User: The target is the bacterial toxin HicA: MNIDGLKNPKNVKFEDLLKICIHYFGKPRITGSHHIFKTPWKGDPRINIQKDGKMAKPYQVKMVLRALEKLEEKHGS

The starting nanobody is: QLQLVESGGGLVQAGGSMRLSCAASRNVERQLMGWHRQAPGKQRELVAKILLSGTKYADSVKGRFTISRDNTKNTVYLQMNSLKVEDTAVYYCAAFDPAEAETYWGQGTQVTVSS

Which site are we considering?

Advisor: It spans HicA's helical residues H23 to F25 and L65 to H75, plus loop residues including I3, P40, G76 and S77. Numbering runs sequentially along each chain, with no antibody scheme. All structures and binding changes here are computed, not measured. The starting nanobody has no reliable pose, so its contacts are unknown.

User: I'm deciding whether to order K49L/L52D/F96W/T103R. Is it predicted to bind better or worse than the start?

Advisor: Worse; predicted binding drops. These CDR2 and CDR3 mutations yield no dependable pose, so contacts cannot explain why. The start remains the working design.

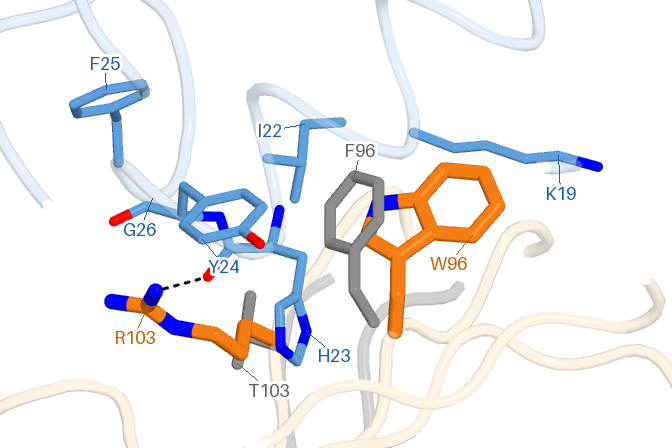
F96W and T103R near target H23, Y24 and F25, with the old binder overlaid on the new pose, old side chains gray, new ones orange and target residues blue. Only one of the repeated predictions is pictured each time, with dashes for its possible hydrogen bonds; some don't hold up in repeat predictions, and the text doesn't count them.

User: Tell me whether L52I/F96L/P98A/A101G affects predicted binding.

Advisor: It seems to: modelled binding weakens. The placement is still uncertain, and none of the four mutations can be blamed individually.

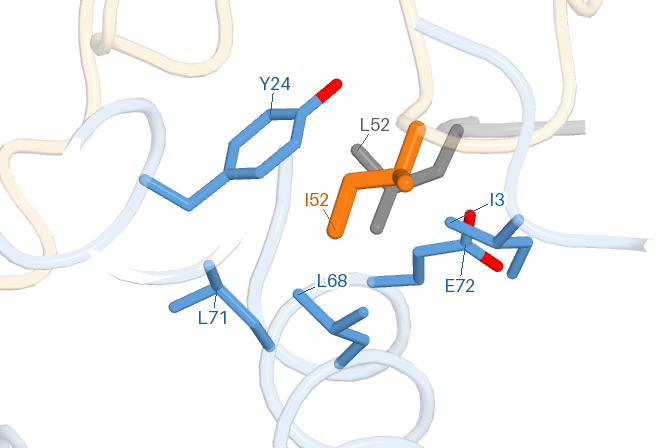
L52I with target I3, Y24, L68 and E72.

User: What is your verdict on K49N in CDR2: a help, a hindrance, or neither?

Advisor: A predicted hindrance. Asparagine is shorter than lysine and uncharged, but without a trustworthy pose I cannot say which difference matters.

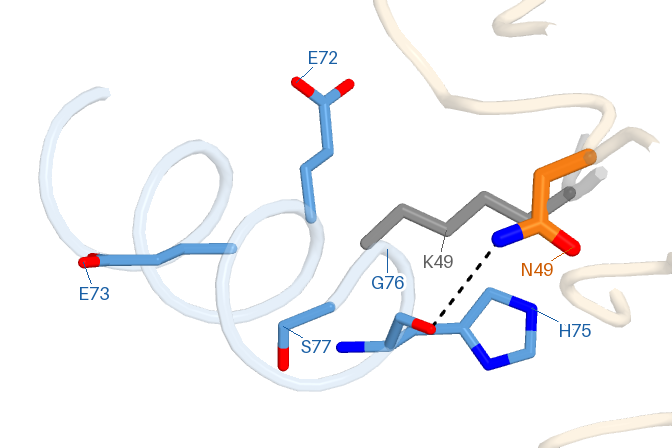
K49N with target E72, H75 and G76.

User: Would S53R, also in CDR2, be expected to bind better or worse?

Advisor: Far better, by prediction. The nanobody now has a defined pose, with its R53 against HicA's I3, despite the like charge of target K7 nearby. Arginine's length probably reaches surface that serine cannot. This mutant becomes the working design.

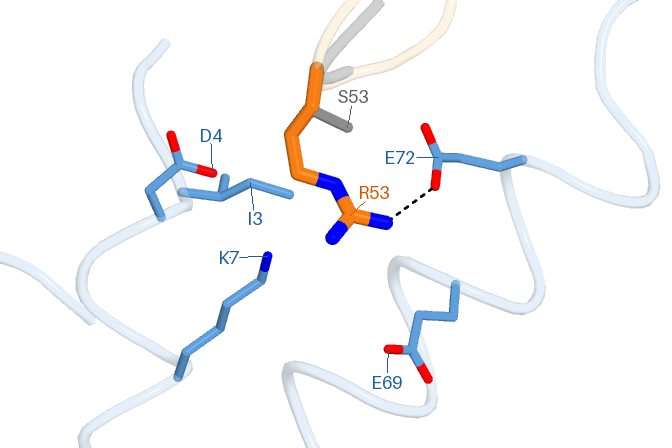
S53R with target I3, K7, E69 and E72.

User: L32 in CDR1 rests against target L71 and H75. Is L32S worth ordering?

Advisor: Predicted binding drops sharply, which argues against it. The pose becomes uncertain, probably because a small polar serine cannot replace leucine's hydrophobic contact with that helix.

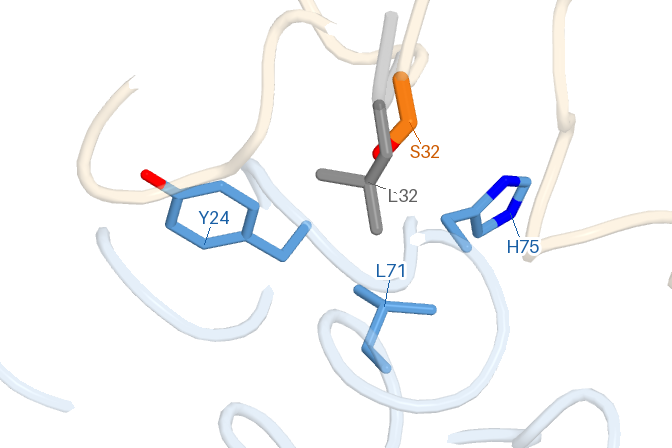
L32S with target Y24, L71 and H75.

User: R30 in CDR1 lies against target H23. Does R30L affect modelled binding?

Advisor: It seems to: computed binding weakens greatly, and no reliable pose remains. A branched hydrocarbon may be a poor substitute here for arginine's flexible chain and polar tip.

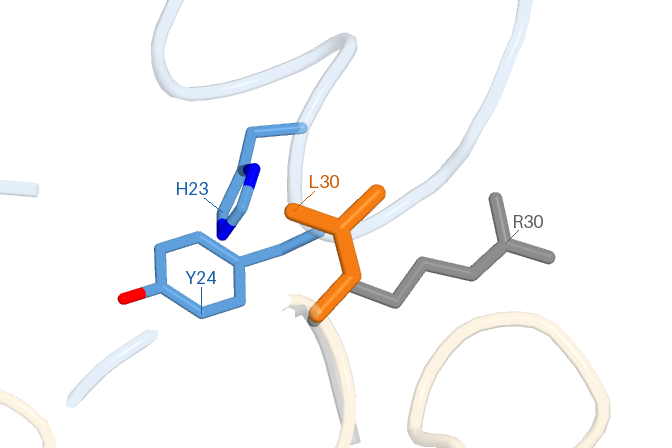
R30L overlaid on the earlier pose, with target H23 and Y24.

User: L51 in CDR2 packs against target E72. Is L51H a help or a hindrance?

Advisor: A major hindrance in the prediction, leaving the placement unresolved. Leucine plausibly covers the nonpolar stem of that glutamate better than a rigid, polar ring does.

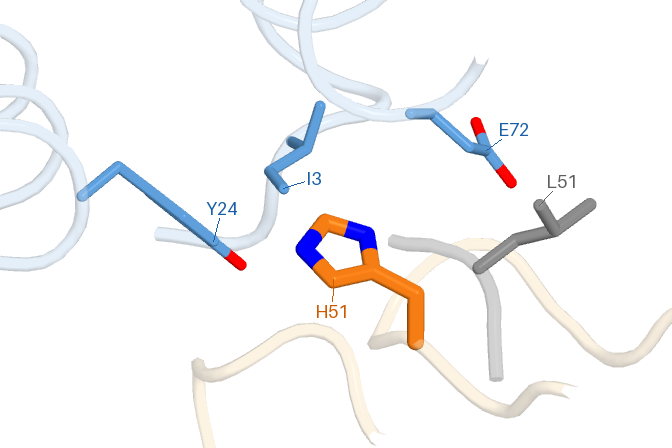
L51H with target I3, Y24 and E72.

User: Would R30Y, replacing the arginine on target H23, be predicted to bind better or worse?

Advisor: Far worse, as modelled. The tyrosine contacts target I20, H23 and Y24, with a backbone hydrogen bond to Y24, but the pose shifts. Binder L32 trades target L71 and H75 for E72, while binder L52 leaves target Y24 and engages K7 and L65. Accommodating the ring appears to cost more useful packing elsewhere.

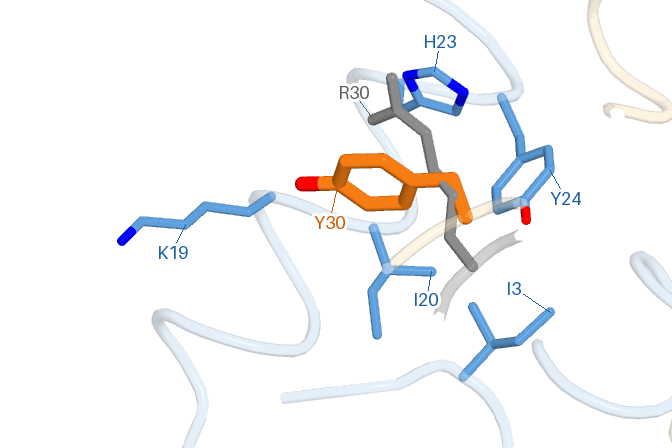
R30Y with target I20, H23 and Y24, the old binder overlaid on the new pose.

User: I'm considering R30F/L51V/P98D/A99V. What do those positions touch, and how does the mutant fare?

Advisor: Binder R30 and L51 touch target H23 and E72, respectively. In CDR3, P98 meets target Y24 and L71, while A99 touches target F25 and hydrogen-bonds to Y24, backbone to backbone. Predicted binding drops steeply, with no settled pose. Aspartate on a hydrophobic patch is one possible cause, but no mutation is isolated.

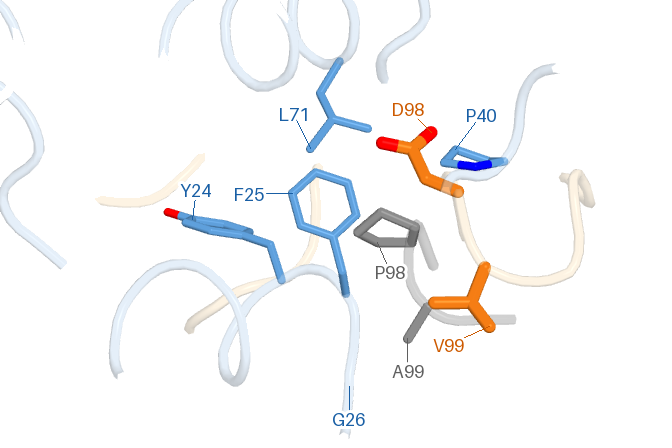
P98D and A99V overlaid on the earlier pose, with target Y24, F25, P40 and L71.

User: L52 in CDR2 contacts target I3, Y24, L68 and E72, with a backbone hydrogen bond to E72. Tell me whether L52I alone matters.

Advisor: It seems to: predicted binding improves. Isoleucine keeps those contacts, while binder R30 gains packing against target Y24 and binder R53 gains a backbone hydrogen bond to target E72. Branching nearer the backbone may seat the loop better. L52I joins S53R in the working design.

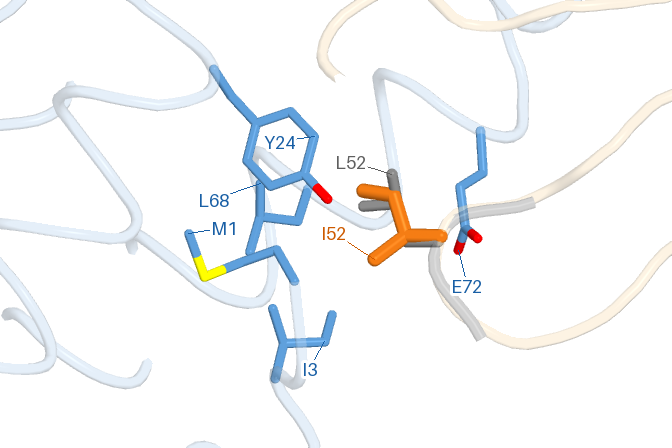
L52I with target M1, I3, Y24, L68 and E72.

User: E29 in CDR1 only grazes target H23. What is your verdict on E29D?

Advisor: Neither help nor hindrance, really; predicted binding is about the same. Aspartate also just brushes that histidine, and binder R30 loses contact with target Y24. Keeping the charge at a peripheral position probably changes little. The working design keeps E29.

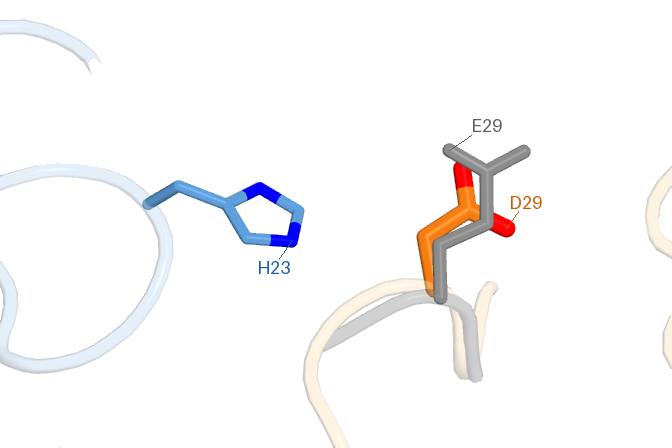
E29D with target H23.

User: Binder R30 currently touches target H23 and Y24. Would R30S be expected to bind better or worse?

Advisor: Worse, by prediction. Serine retains only the histidine contact, and binder P98 moves from target Y24 to F25. Since leucine and tyrosine also fare poorly, arginine's combination of reach and charge may be what suits this position.

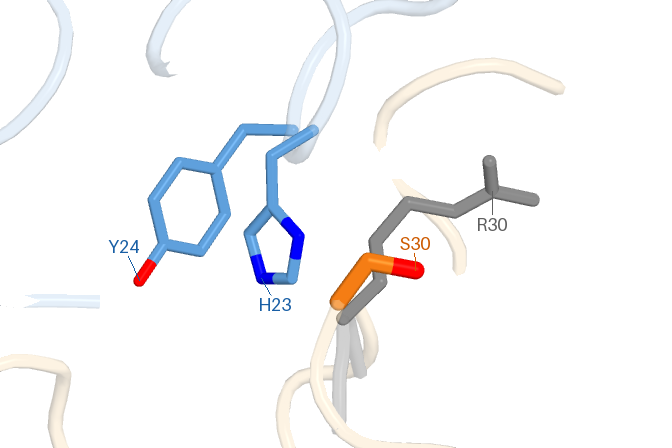
R30S with target H23 and Y24.

User: G34 in CDR1 makes only glancing contact with target S77. Before I order G34V, is its predicted binding better or worse?

Advisor: Worse; expected binding drops. Valine scarcely reaches target H75, and binder K49 loses its hydrogen bond to the backbone of target E72. The added bulk may disturb its neighbours, though the contacts offer no firm explanation.

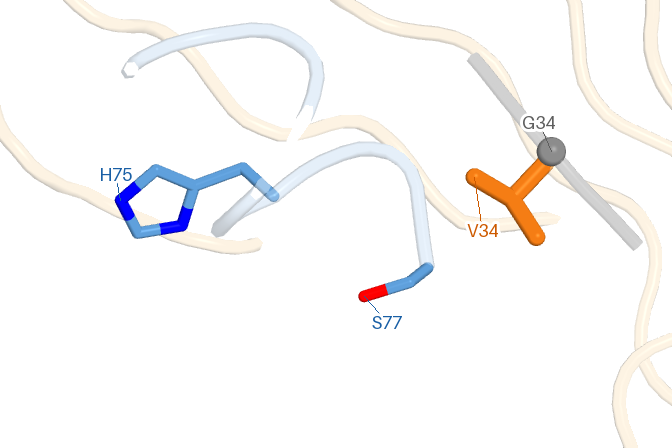
G34V with target H75 and S77.

User: Does E29D/Q31L/M33I/P98A affect computed binding?

Advisor: In CDR1, E29 skims target H23, Q31 has no consistent partner, and M33 skims target S77. Binder P98 sits against target Y24 and L71. Together, the mutations improve predicted binding, and all four enter the working design.

Binder A98 contacts target F25, P40 and L71, and binder D29 settles against target H23, while L31 and I33 make no lasting contact with HicA. Binder L51 gains target G76, and binder R53 is no longer near target K7. Alanine may let CDR3 fit the hydrophobic patch better, but its share is not isolated. Binder R30 loses target Y24 and binder K49 loses its bond to target E72, so neither contact appears essential.

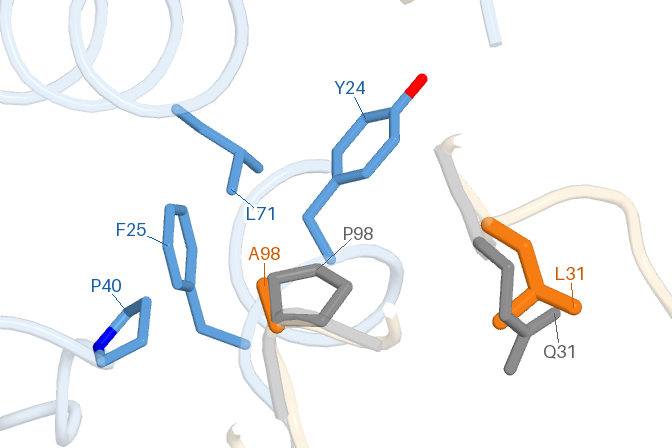
P98A and Q31L with target Y24, F25, P40 and L71.

User: Binder L32 still lies against target L71 and H75. Does L32Y help or hinder?

Advisor: It greatly hinders predicted binding. Tyrosine keeps target L71 but loses H75. Binder L51 and A98 lose target G76 and P40, respectively, and binder R53 is again near target K7. With serine also unfavorable, this spot seems to need a medium-sized hydrophobic side chain.

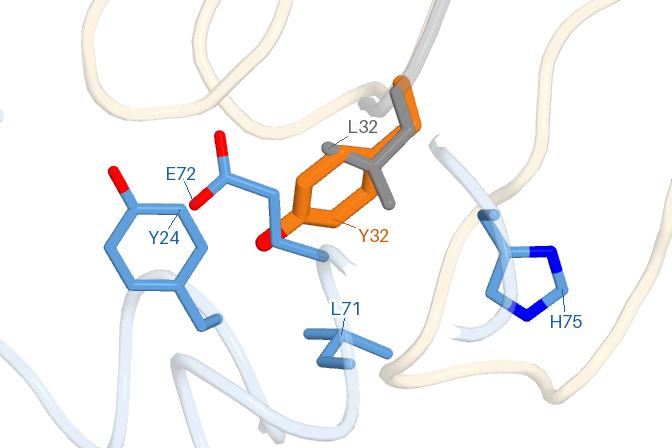
L32Y with target Y24, L71, E72 and H75.

User: Would D29T/R30K/R53N/A99V be expected to bind better or worse?

Advisor: Binder D29 and R30 both touch target H23. Binder R53 now contacts target I3, forms salt bridges with E69 and E72, and has a backbone hydrogen bond to E72. Binder A99 touches target F25 and pairs with the backbone of Y24. The mutant is predicted to bind far worse.

Binder N53 keeps target I3 and hydrogen-bonds to D4, but the salt bridges disappear. Binder V99 loses the backbone pairing, and K30 only brushes HicA. New hydrogen bonds from binder T29 and K49 apparently cannot compensate. Losing the charge pairing is a plausible cause, though the four effects cannot be separated.

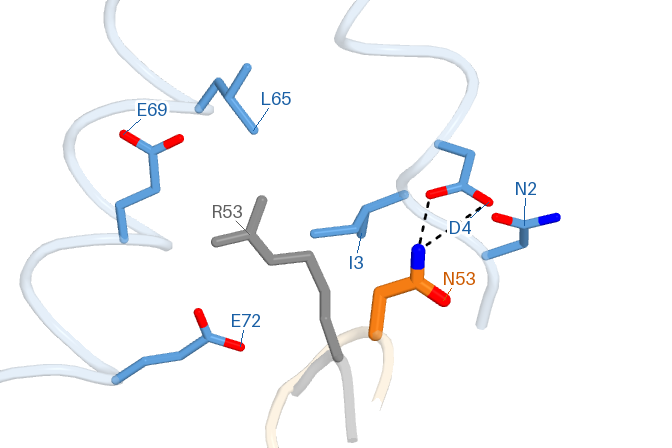
R53N with target I3, D4, E69 and E72.

User: I'm weighing an order for R30Y/K49Y/K56N/A99H. How does it compare?

Advisor: Binder K49 hydrogen-bonds to the backbone of target H75 and rests on G76, while binder K56 grazes target G76 and S77. Binder R30 and A99 have the contacts just described. Modelled binding drops heavily.

Binder Y30 keeps target H23, binder N56 bonds to the backbone of target G76, and binder H99 to those of target H23 and G26. However, Y49 hardly reaches HicA, the backbone pairing with target Y24 goes, and binder A98 loses target F25 and P40. Those losses probably outweigh the new bonds, with no single mutation clearly responsible.

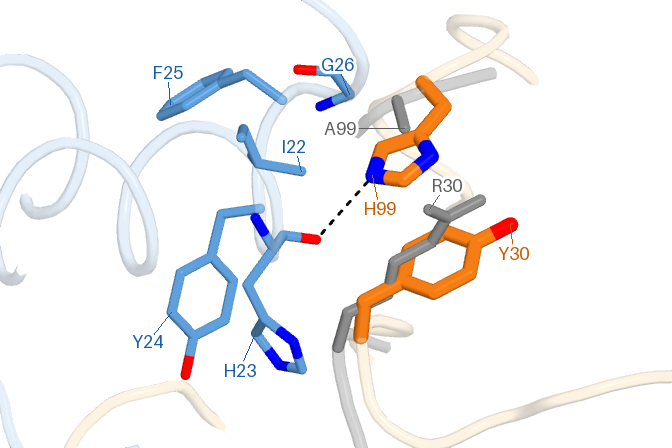
A99H and R30Y with target H23, Y24, F25 and G26.

User: Binder L51 covers target E72 and G76. Tell me whether L51D affects modelled binding.

Advisor: It seems to: predicted binding weakens severely. Aspartate still touches target E72, putting two negative charges together. Binder I52 loses its backbone hydrogen bond to that glutamate, and binder D29 and A98 lose target H23 and P40, respectively. Repulsion likely contributes, and the histidine result suggests that losing leucine's nonpolar packing also matters.

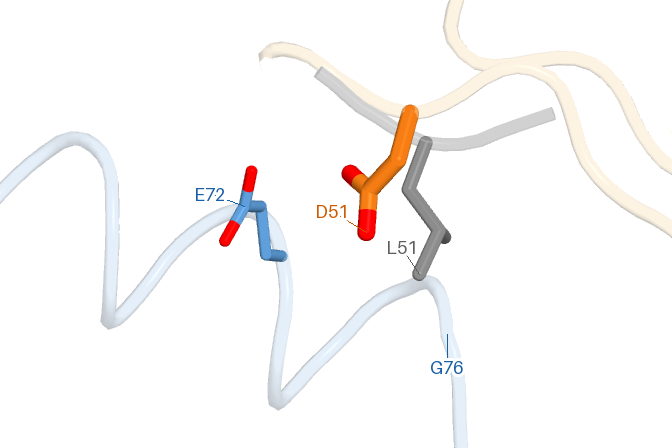
L51D with target E72 and G76.

User: Which design ranks best overall?

Advisor: The one carrying E29D/Q31L/M33I/L52I/S53R/P98A, which has a confidently modelled interface and is predicted to bind far better than the start.

Its sequence is: QLQLVESGGGLVQAGGSMRLSCAASRNVDRLLIGWHRQAPGKQRELVAKILIRGTKYADSVKGRFTISRDNTKNTVYLQMNSLKVEDTAVYYCAAFDAAEAETYWGQGTQVTVSS

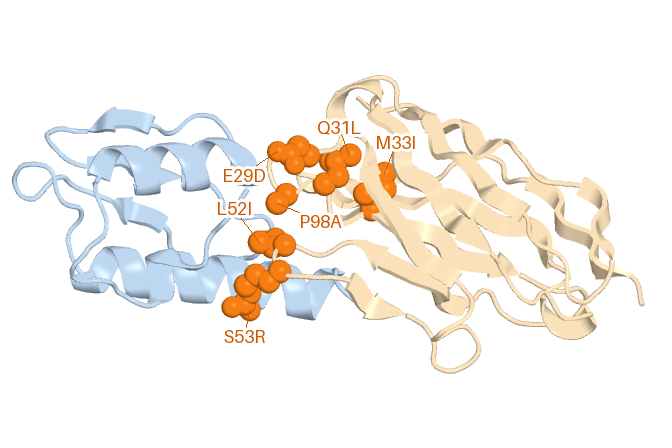
The whole final complex, with HicA pale blue, the nanobody pale orange and side chains that differ from the start as orange spheres.

User: What does HicA want from a binder?

Advisor: The predictions favor medium-sized hydrophobic side chains along its helices: leucine at binder position 32 against target L71 and H75, leucine at 51 against target E72 and G76, and isoleucine at 52 among target I3, Y24, L68 and E72.

Around these, they favor long, positive side chains: arginine at 53 for target I3 and the acidic E69 and E72, arginine at 30 against target H23, and lysine at 49 for the backbone of target H75.

In CDR3, the favored design has small alanines at 98 and 99, covering target F25, P40 and L71 and pairing with the backbone of Y24. Binder F96 and A101 add packing around target P40, although all the CDR3 evidence comes from combined mutations.

The predictions argue against serine or tyrosine at 32, histidine or an acid at 51, valine at 34, and replacing the arginine at 30. They also discourage bulky substitutions that gain local contacts at the expense of the surrounding packing.